# Reading an antibody interface, mutation by mutation

The starting design is an antibody Fv that sits on a loop and the neighboring strands of acyl-coenzyme A thioesterase 13 from Rhabditomorpha. Every structure and outcome here comes from computer prediction, with nothing measured.

Target: MRPISASEGRVKVEFEVTPAMTNPWGGLHGGCTATLVDVVTTAACLVTPRGKPGVSVDLHVTYLAAAREGDSLIMDAEVIKAGKTLAFTRADLILKESNRIVATGLHTKAFPPEK

Starting design: VH: EVQLQQSGPELEKPGASVKISCKASGYISELDVINWVKQSNGKSLEWIGNILLYKGLTSYNQKFKGRATLTVDKSSSTAYMQLKSLTSEDSAVYYCARRGNSIYYLDYWGQGTTLTVSS VL: DIQMTQSPASLSASVGETVTITCRASKNIGTDLAWYQQKQGKSPQLLVYNADSLEEGVPSRFSGSGSGTQFSLKINSLQPEDFGSYYCQHYSTYPPTFGGGTKLEIK

The predicted pose of the binder on its target:
């Protein structure tokens, strides 16, 4: 996984679908997509003034198109709203050359008070 | 139904730049991708590149990389193609065409924009 | 890049005839092929997708076939409105490429 860019609350990474990421039929496993949404949206939270990863409240992934072994993908994640205790994030998983959206994700993070 | 309305004909000199617009209307999805195609001599078709409307992500045919720039104005659903360092080889009709997220082919085309480059 | 070789480059036929246009890919593209019709002075319009599926509104006298590297567009019982140019295009890999076109002229 290689970084493309990072700015306040937004992270873009690129990667290739490896055999380890695929189901038996050669398609990108849905669970792998969900894990990547979790990881990259959490990274977007780290690139904010709060600078903390938080804990997951919910993770929702919508699968829109297939990706296969060898495909080049971009994950574009951003914090769409951050309050005192919650951050709401979005990620899009995109096939690099066609710009087809493979999946979208919503990820709500909580930042419990320290005590 | 989708409609793609392109800007009018352009006449330019070698070395100049041109910017062609493509306004999408109708049932346009944020997931739609606008492709640009060059038609030379009324016959040959070449893919230039594409742009994802709602995020502005681009891909280019290597032949046009560095000379073509694709942009989008999301508020008006308008895609743009800029060509710089024009030569007579750039004289052609340029089309924008839509590709929806669930398909692989170009189902709606603009009317075309004629570019003439002459000294 | 995958090259698409289209033949013939031009074709003259009479109303009522049946014609076949062919397209060859330099690599296996499965069924990732579309056919477009371009009437004189107009933009291309989709006719066939996925090698053999007709776009909505396309007359049943048009049919596509083929897979792998060999593809055909067949037009039965030619009508006056069928003349113009026809292009195949693959979308198997990037960049997508087009055949050189076939100009169909009605005698």
């Amino acid at each position: 996984m290689r970084p493309i860019s990072a700015s306040e609350g937004r992270v873009k990474v690129e990667f290739e679908v490896t055999p380890a990421m695929t189901n038996p039929w050669g398609g990108l496993h849905g669970g792998c997509t969900a894990t990547l949404v979790d990881v990259v949206t959490t990274a977007a939270c780290l690139v904010t003034p709060r600078g903390k990863p938080g804990v997951s409240v919910d993770l929702h992934v919508t699968y829109l198109a297939a990706a296969r072994e060898g495909d080049s993908l971009i994950m574009d994640a951003e914090v769409i709203k951050a309050g005192k205790t919650l951050a709401f994030t979005r990620a899009d998983l995109i096939l690099k050359e066609s710009n087809r959206i493979v999946a979208t994700g919503l990820h709500t993070k909580a930042f419990p008070p320290e005590k | 139904e989708v409609q793609l309305q392109q800007s009018g004909p352009e006449l330019e000199k070698p070395g100049a730049s041109v910017k062609i617009s493509c306004k999408a209307s109708g049932y346009i999805s944020e997931l739609d991708v606008i492709n640009w195609v060059k038609q030379s001599n009324g016959k040959s078709l070449e893919w230039i590149g594409n742009i994802l409307l709602y995020k502005g992500l681009t891909s280019y045919n290597q032949k046009f990389k560095g000379r073509a720039t694709l942009t989008v104005d999301k508020s008006s659903s308008t895609a743009y193609m800029q060509l710089k360092s024009l030569t007579s080889e750039d004289s052609a009709v340029y089309y924008c065409a839509r590709r929806g997220n669930s398909i692989y082919y170009l189902d709606y085309w603009g009317q075309g924009t004629t570019l003439t480059v002459s000294s | 890049d995958i090259q698409m070789t289209q033949s013939p480059a031009s074709l003259s036929a009479s109303v009522g005839e049946t014609v076949t246009i062919t397209c060859r890919a330099s690599k296996n593209i499965g069924t990732d092929l579309a056919w477009y019709q371009q009437k004189q002075g107009k933009s291309p319009q989709l006719l066939v997708y996925n090698a053999d599926s007709l776009e909505e509104g396309v007359p049943s006298r048009f049919s596509g076939s083929g897979s792998g590297t060999q593809f055909s567009l067949k037009i039965n019982s030619l009508q006056p409105e069928d003349f113009g140019s026809y292009y195949c295009q693959h979308y198997s890999t990037y960049p997508p490429t087009f055949g050189g076109g076939t100009k169909l002229e009605i005698k």

Numbering runs sequentially along each chain. Heavy-chain CDR-H2 reaches from target strand residues D76, R90, D92 and I94 to the loop spanning E97 to I101. CDR-H3 lies along target R100, while CDR-H1 and light-chain CDR-L3 also touch the loop. Each variant builds on the incumbent, the best design so far.

## Heavy-chain L52H, K55G, L57D and S59N

In CDR-H2, L52 touches target N99 and I101, K55 forms salt bridges with target D76 and D92, L57 meets target I94 and N99, and S59 hydrogen-bonds to target E97. What happens when all four change?

Binding probably deteriorates sharply, and no reliable pose emerges. Removing a lysine and adding an aspartate near target acids may be costly, but no mutation is isolated.

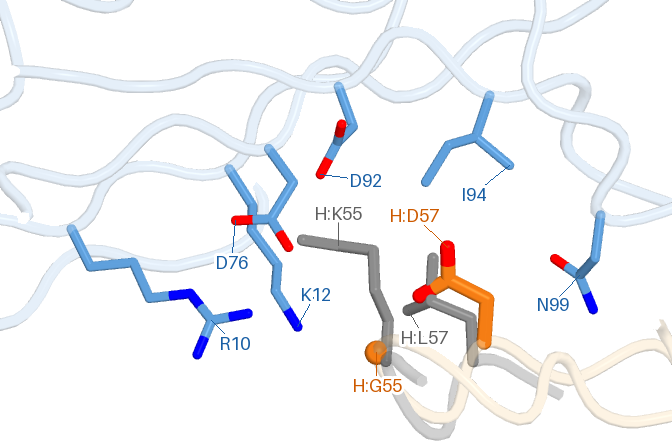
Heavy-chain K55G and L57D overlaid on the earlier pose near target D76, D92 and I94, with old side chains gray, new ones orange and target residues blue. The close-ups each come from a single predicted structure, whose polar contacts are dashed; the discussion ignores those that don't recur across predictions.

## Heavy-chain Y104R

Y104, in CDR-H3, rests against target R100. With arginine here, is predicted binding up, down or flat?

Far down, with no trustworthy placement of the antibody. Repulsion between the arginines is a likely cause.

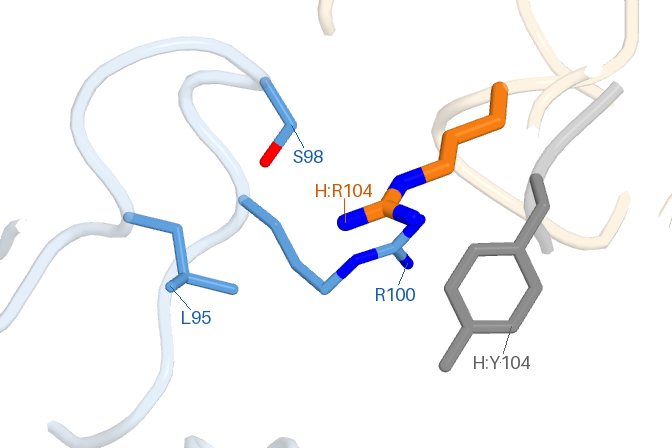
Heavy-chain Y104R overlaid on the earlier pose near target R100.

## Light-chain Y94K

Y94, in CDR-L3, lies against target E97 and S98. Is lysine an upgrade?

No, a large predicted downgrade, again without a dependable pose. A positive charge near glutamate apparently cannot replace the ring's broad surface.

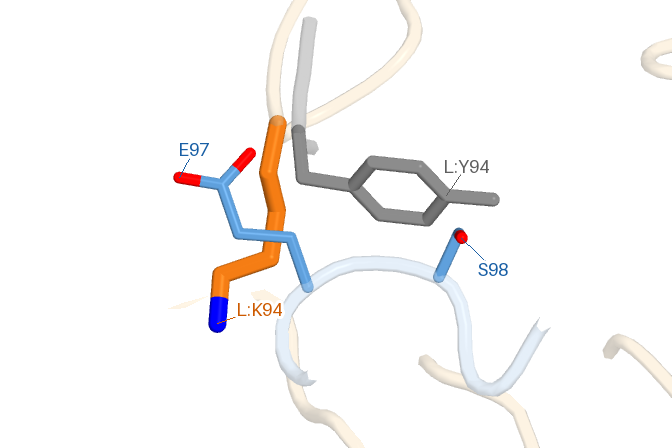
Light-chain Y94K beside target E97 and S98.

## Heavy-chain L57N and Y104D

L57 touches target I94 and bonds to target N99 through its backbone, while Y104 leans on target R100. True or false: these mutations weaken predicted binding.

False, it strengthens, and both carry forward. N57 keeps the backbone bond but leaves target I94, and D104 forms a salt bridge with target R100. That charge pairing plausibly helps, though the mutations share the credit.

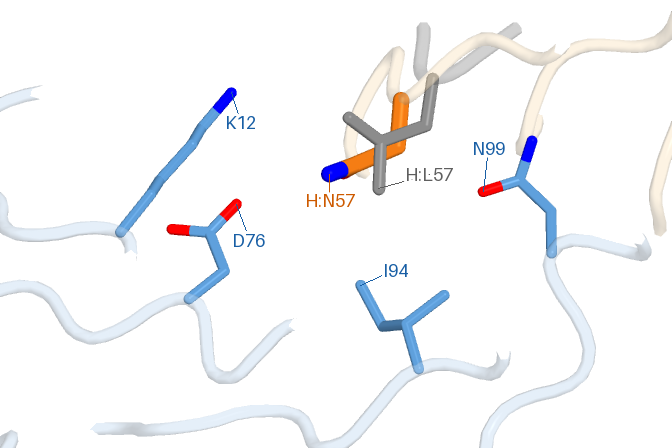
Heavy-chain L57N near target D76, I94 and N99.

## Heavy-chain L31M, S59V, I103V and D104Q

L31, in CDR-H1, touches target L64 and I101, and S59 bonds to the backbone of target E97. I103 and D104 hold target R100 by a backbone bond and a salt bridge. What becomes of binding?

It probably stays level, so the incumbent remains. M31 keeps the same partners, V59 rests against target E97 and N99, and V103 and Q104 only graze target R100. Heavy-chain K55 gains a salt bridge with target E78, perhaps offsetting the losses.

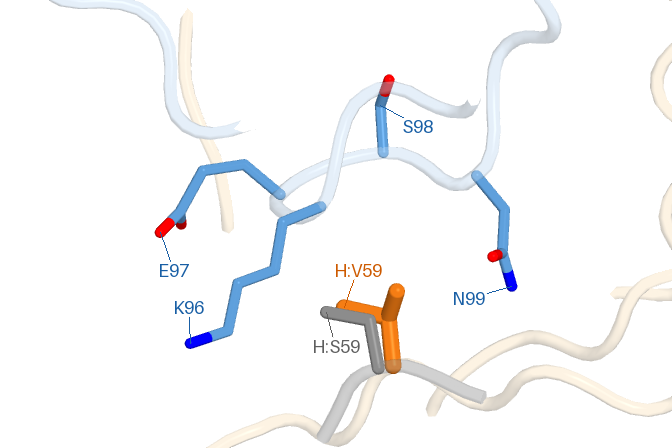
Heavy-chain S59V beside target E97 and N99.

## Heavy-chain I103G

I103 bonds to target R100 through its backbone. With the side chain gone, is predicted binding up, down or flat?

Down. G103 keeps that bond, but heavy-chain N101 loses its hydrogen bonds to target R100 and I101. Glycine may leave CDR-H3 too flexible.

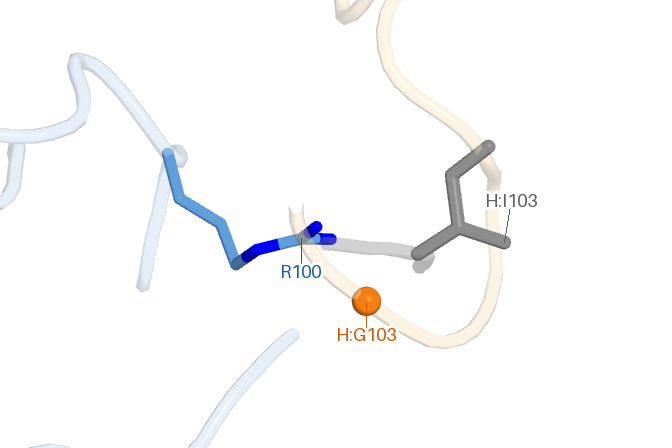
Heavy-chain I103G beside target R100.

## Heavy-chain G100S

G100, in CDR-H3, only brushes target R100. Is serine an upgrade?

Yes, a predicted upgrade, and it joins the incumbent. S100 is just as peripheral, so contacts do not explain the gain. Serine might restrain the loop.

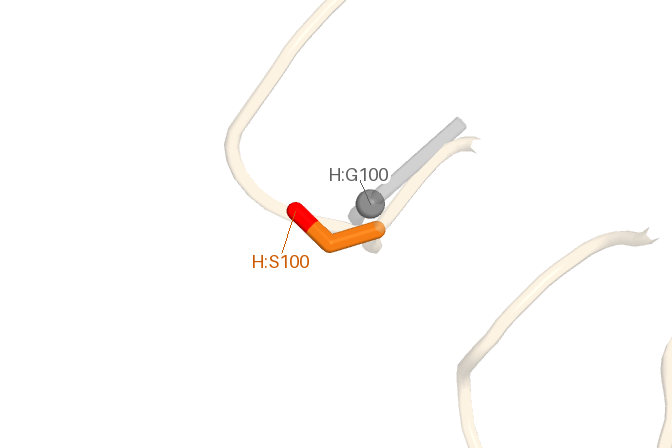
Heavy-chain G100S, with no target residue close enough to draw.

## Heavy-chain L31R, T58I and L106P, with light-chain I29V

Heavy-chain L31 touches target I101 and T58 skims target N99, while L106 and light-chain I29 make no lasting contact. True or false: this variant is a weaker predicted binder.

False, it is stronger, and all four mutations stay. R31 reaches target L64 as well as I101, and the other three gain no contacts. The backbone bond to target R100 passes from heavy-chain I103 to S102. Extra reach or a reshaped CDR-H3 could be responsible.

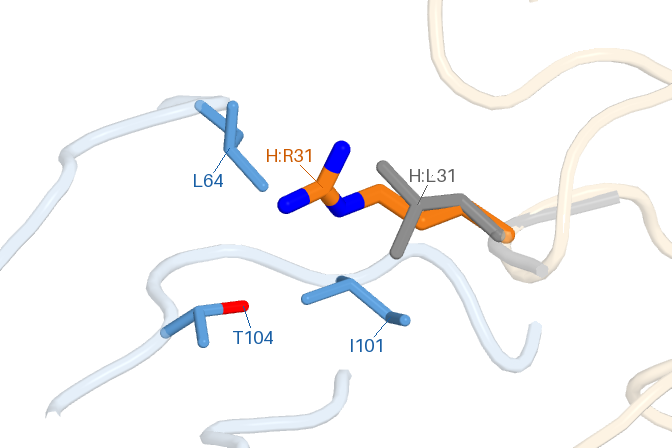
Heavy-chain L31R near target L64 and I101.

## Heavy-chain R31I, I103G, D104E and P106I

R31 spans target L64 and I101, I103 grazes target R100, D104 pairs with that arginine, and P106 has no steady partner. How does binding respond?

It probably deteriorates badly. E104 keeps the salt bridge, G103 bonds to target R100 and I106 stays clear. But I31 loses target L64, and heavy-chain N101 releases target I101. Glycine at 103 hurts on its own and may contribute here.

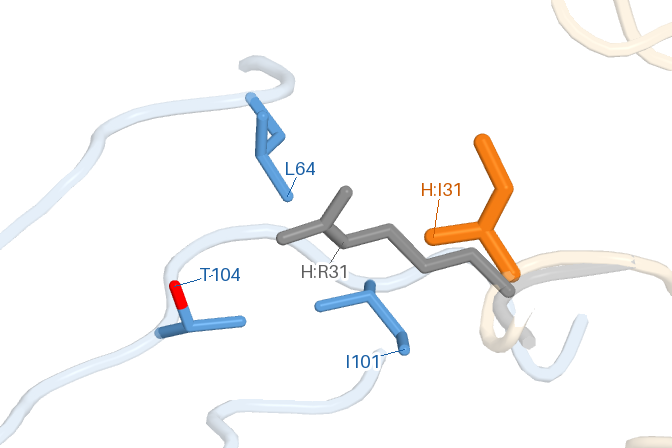
Heavy-chain R31I near target L64 and I101.

## Heavy-chain L52F and R99L

L52 nestles among target I94, N99 and I101. R99, in CDR-H3, bonds to the backbone of target S98 and lies against target R100. Is predicted binding up, down or flat?

Far down. F52 keeps the same partners, whereas L99 loses steady contact. Leucine's side chain cannot hydrogen-bond, which makes it a suspect, though the bulkier ring may also matter.

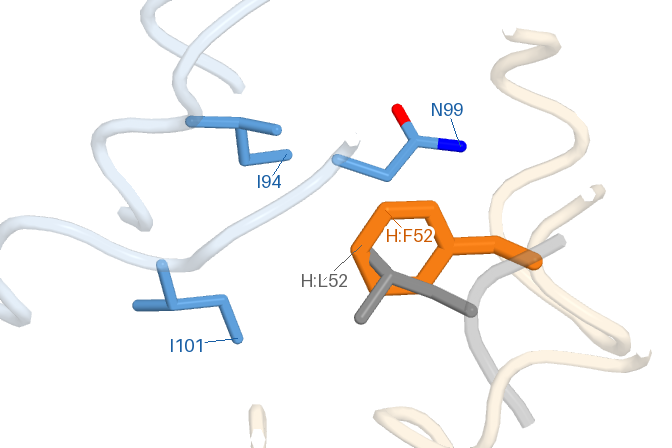
Heavy-chain L52F among target I94, N99 and I101.

## Heavy-chain I51Y

I51, in CDR-H2, has only a glancing contact with target N99. Is tyrosine an upgrade?

No, a predicted downgrade. Y51 finds no steady partner. Heavy-chain E30 loses a salt bridge with target R90 and N57 a bond to target D76, although Y54 and K55 gain bonds. The ring may displace its neighbors.

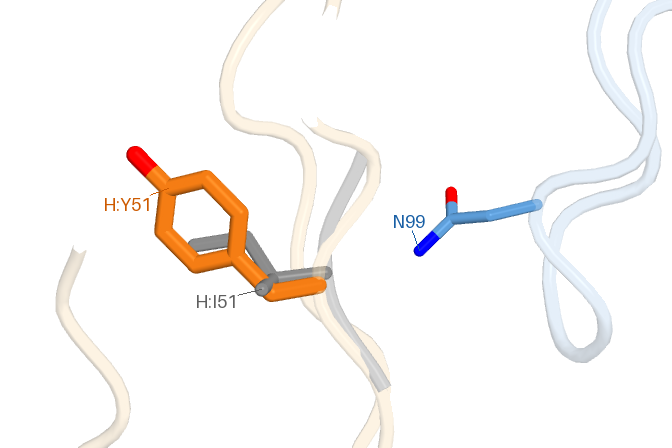
Heavy-chain I51Y near target N99.

## Light-chain Y94N

Y94 still covers target E97 and S98. True or false: asparagine weakens predicted binding.

True, and greatly. N94 touches target E97 and bonds to its backbone, but abandons S98. As with lysine, a polar group seems a poor substitute for the ring.

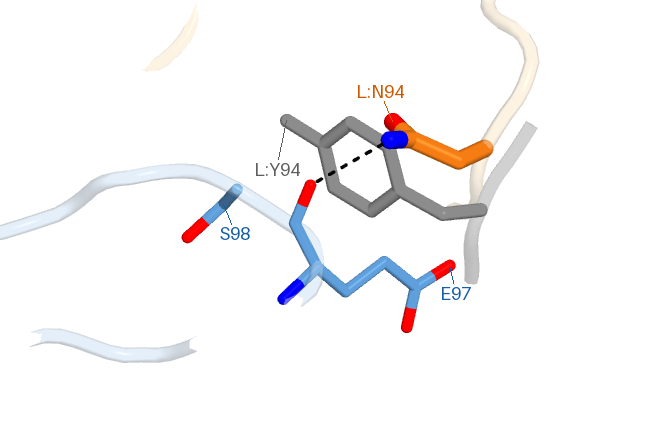
Light-chain Y94N beside target E97 and S98.

## Heavy-chain L52Y, N57L and S59V, with light-chain Y94M

Heavy-chain L52 touches target I94, N99 and I101, N57 bonds to target D76 and N99, and S59 to target E97. Light-chain Y94 covers target E97 and S98. What happens to binding?

It probably deteriorates. Y52 gains a bond to target N99 but loses I101, L57 trades target D76 for I74, and V59 gives up a hydrogen bond for nonpolar contact. M94 keeps both partners. The lost polar bonds may matter, but blame cannot be assigned.

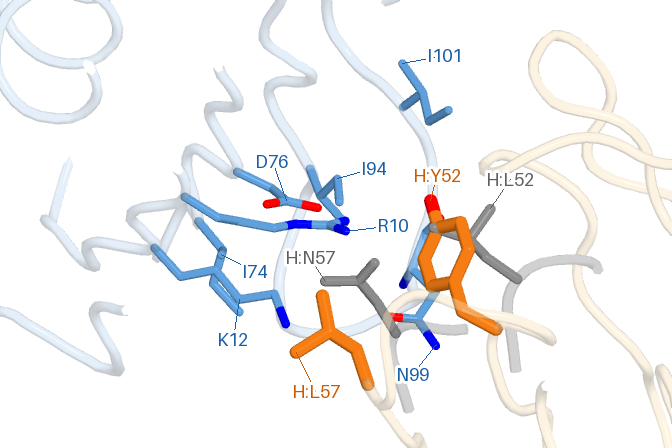
Heavy-chain L52Y and N57L near target I74, D76, N99 and I101.

## Heavy-chain D104Y and light-chain Y94L

Heavy-chain D104 pairs with target R100, and light-chain Y94 meets target E97 and S98. Is predicted binding up, down or flat?

Far down. Y104 touches target R100 without a salt bridge, and L94 reaches only target E97. Either loss could contribute.

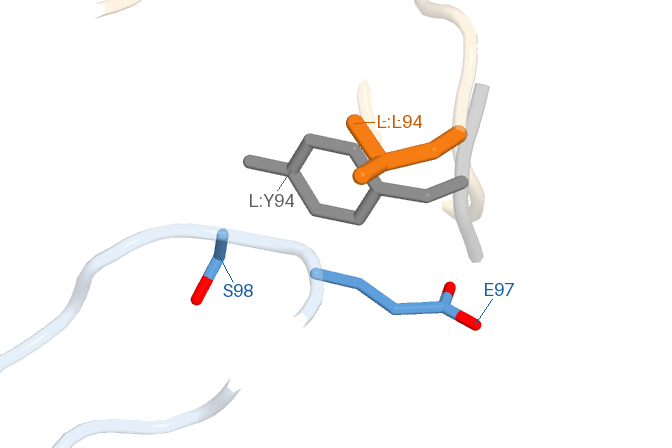
Light-chain Y94L beside target E97 and S98.

## Heavy-chain N57R

N57 bonds to target D76 and, through its backbone, to target N99. Is arginine an upgrade?

No, more of a predicted sidegrade, and the incumbent stands. R57 leaves target D76 and bonds to target N99 and the backbone of K96, while heavy-chain L52 loses target I94. Gains and losses seem to cancel.

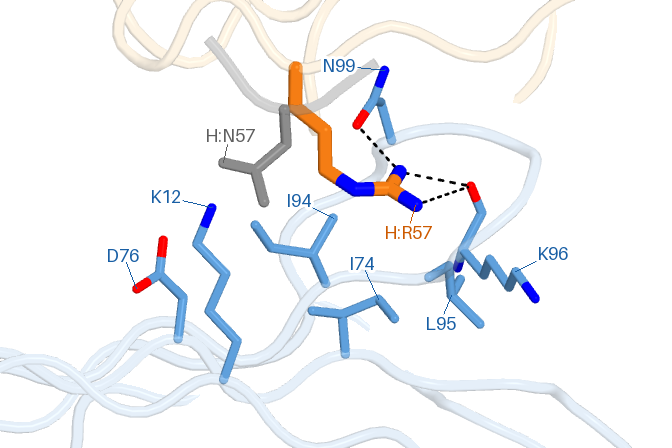
Heavy-chain N57R near target D76, K96 and N99.

## Heavy-chain N57W

The incumbent's N57 still bridges target D76 and N99. True or false: tryptophan weakens predicted binding.

False, it strengthens, and the mutation is kept. W57 retains the backbone bond to target N99 and spreads across target K12, I74, D76 and I94. Its broad ring probably covers these strands more fully than leucine, asparagine or arginine can.

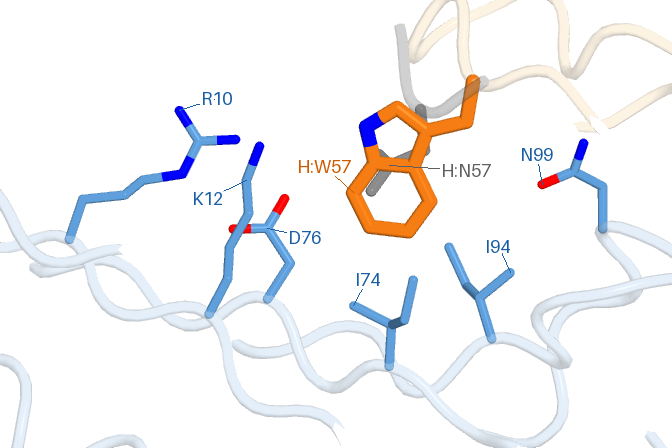
Heavy-chain N57W against target K12, I74, D76 and I94.

## What this target wants

The best design carries heavy-chain L31R, L57W, T58I, G100S, Y104D and L106P, plus light-chain I29V. It is predicted to bind far better than the start, with a confidently modelled interface.

Final design: VH: EVQLQQSGPELEKPGASVKISCKASGYISERDVINWVKQSNGKSLEWIGNILLYKGWISYNQKFKGRATLTVDKSSSTAYMQLKSLTSEDSAVYYCARRSNSIDYPDYWGQGTTLTVSS VL: DIQMTQSPASLSASVGETVTITCRASKNVGTDLAWYQQKQGKSPQLLVYNADSLEEGVPSRFSGSGSGTQFSLKINSLQPEDFGSYYCQHYSTYPPTFGGGTKLEIK

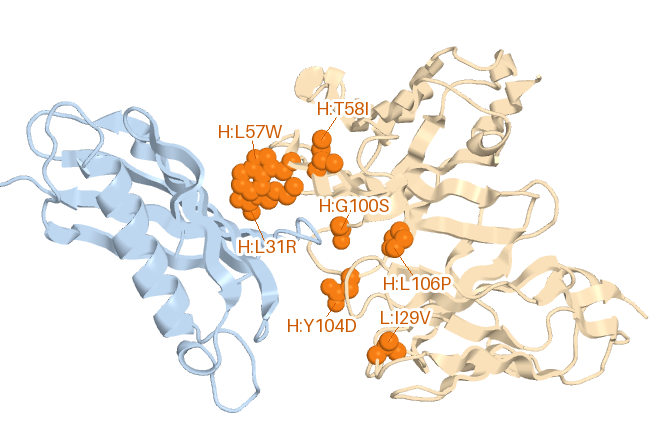
The final complex, with the target pale blue, the binder pale orange and changed side chains as orange spheres.

On the target's strands, the predictions favor a broad aromatic at heavy-chain 57. Beside it, the best design keeps heavy-chain L52 against target I94 and N99, and K55 paired with target D76 and D92, though neither is tested alone.

Along the target's loop, they favor tyrosine at light-chain 94 over target E97 and S98, and aspartate at heavy-chain 104 facing target R100, although glutamine is tolerated alongside other mutations. Heavy-chain N50, S59, R99, N101 and S102 supply hydrogen bonds, many to the target's backbone.

The predictions disfavor arginine at heavy-chain 104, lysine or asparagine at light-chain 94, and tyrosine at heavy-chain 51. They also lean against glycine at heavy-chain 100 and 103, perhaps because CDR-H3 needs to hold its shape.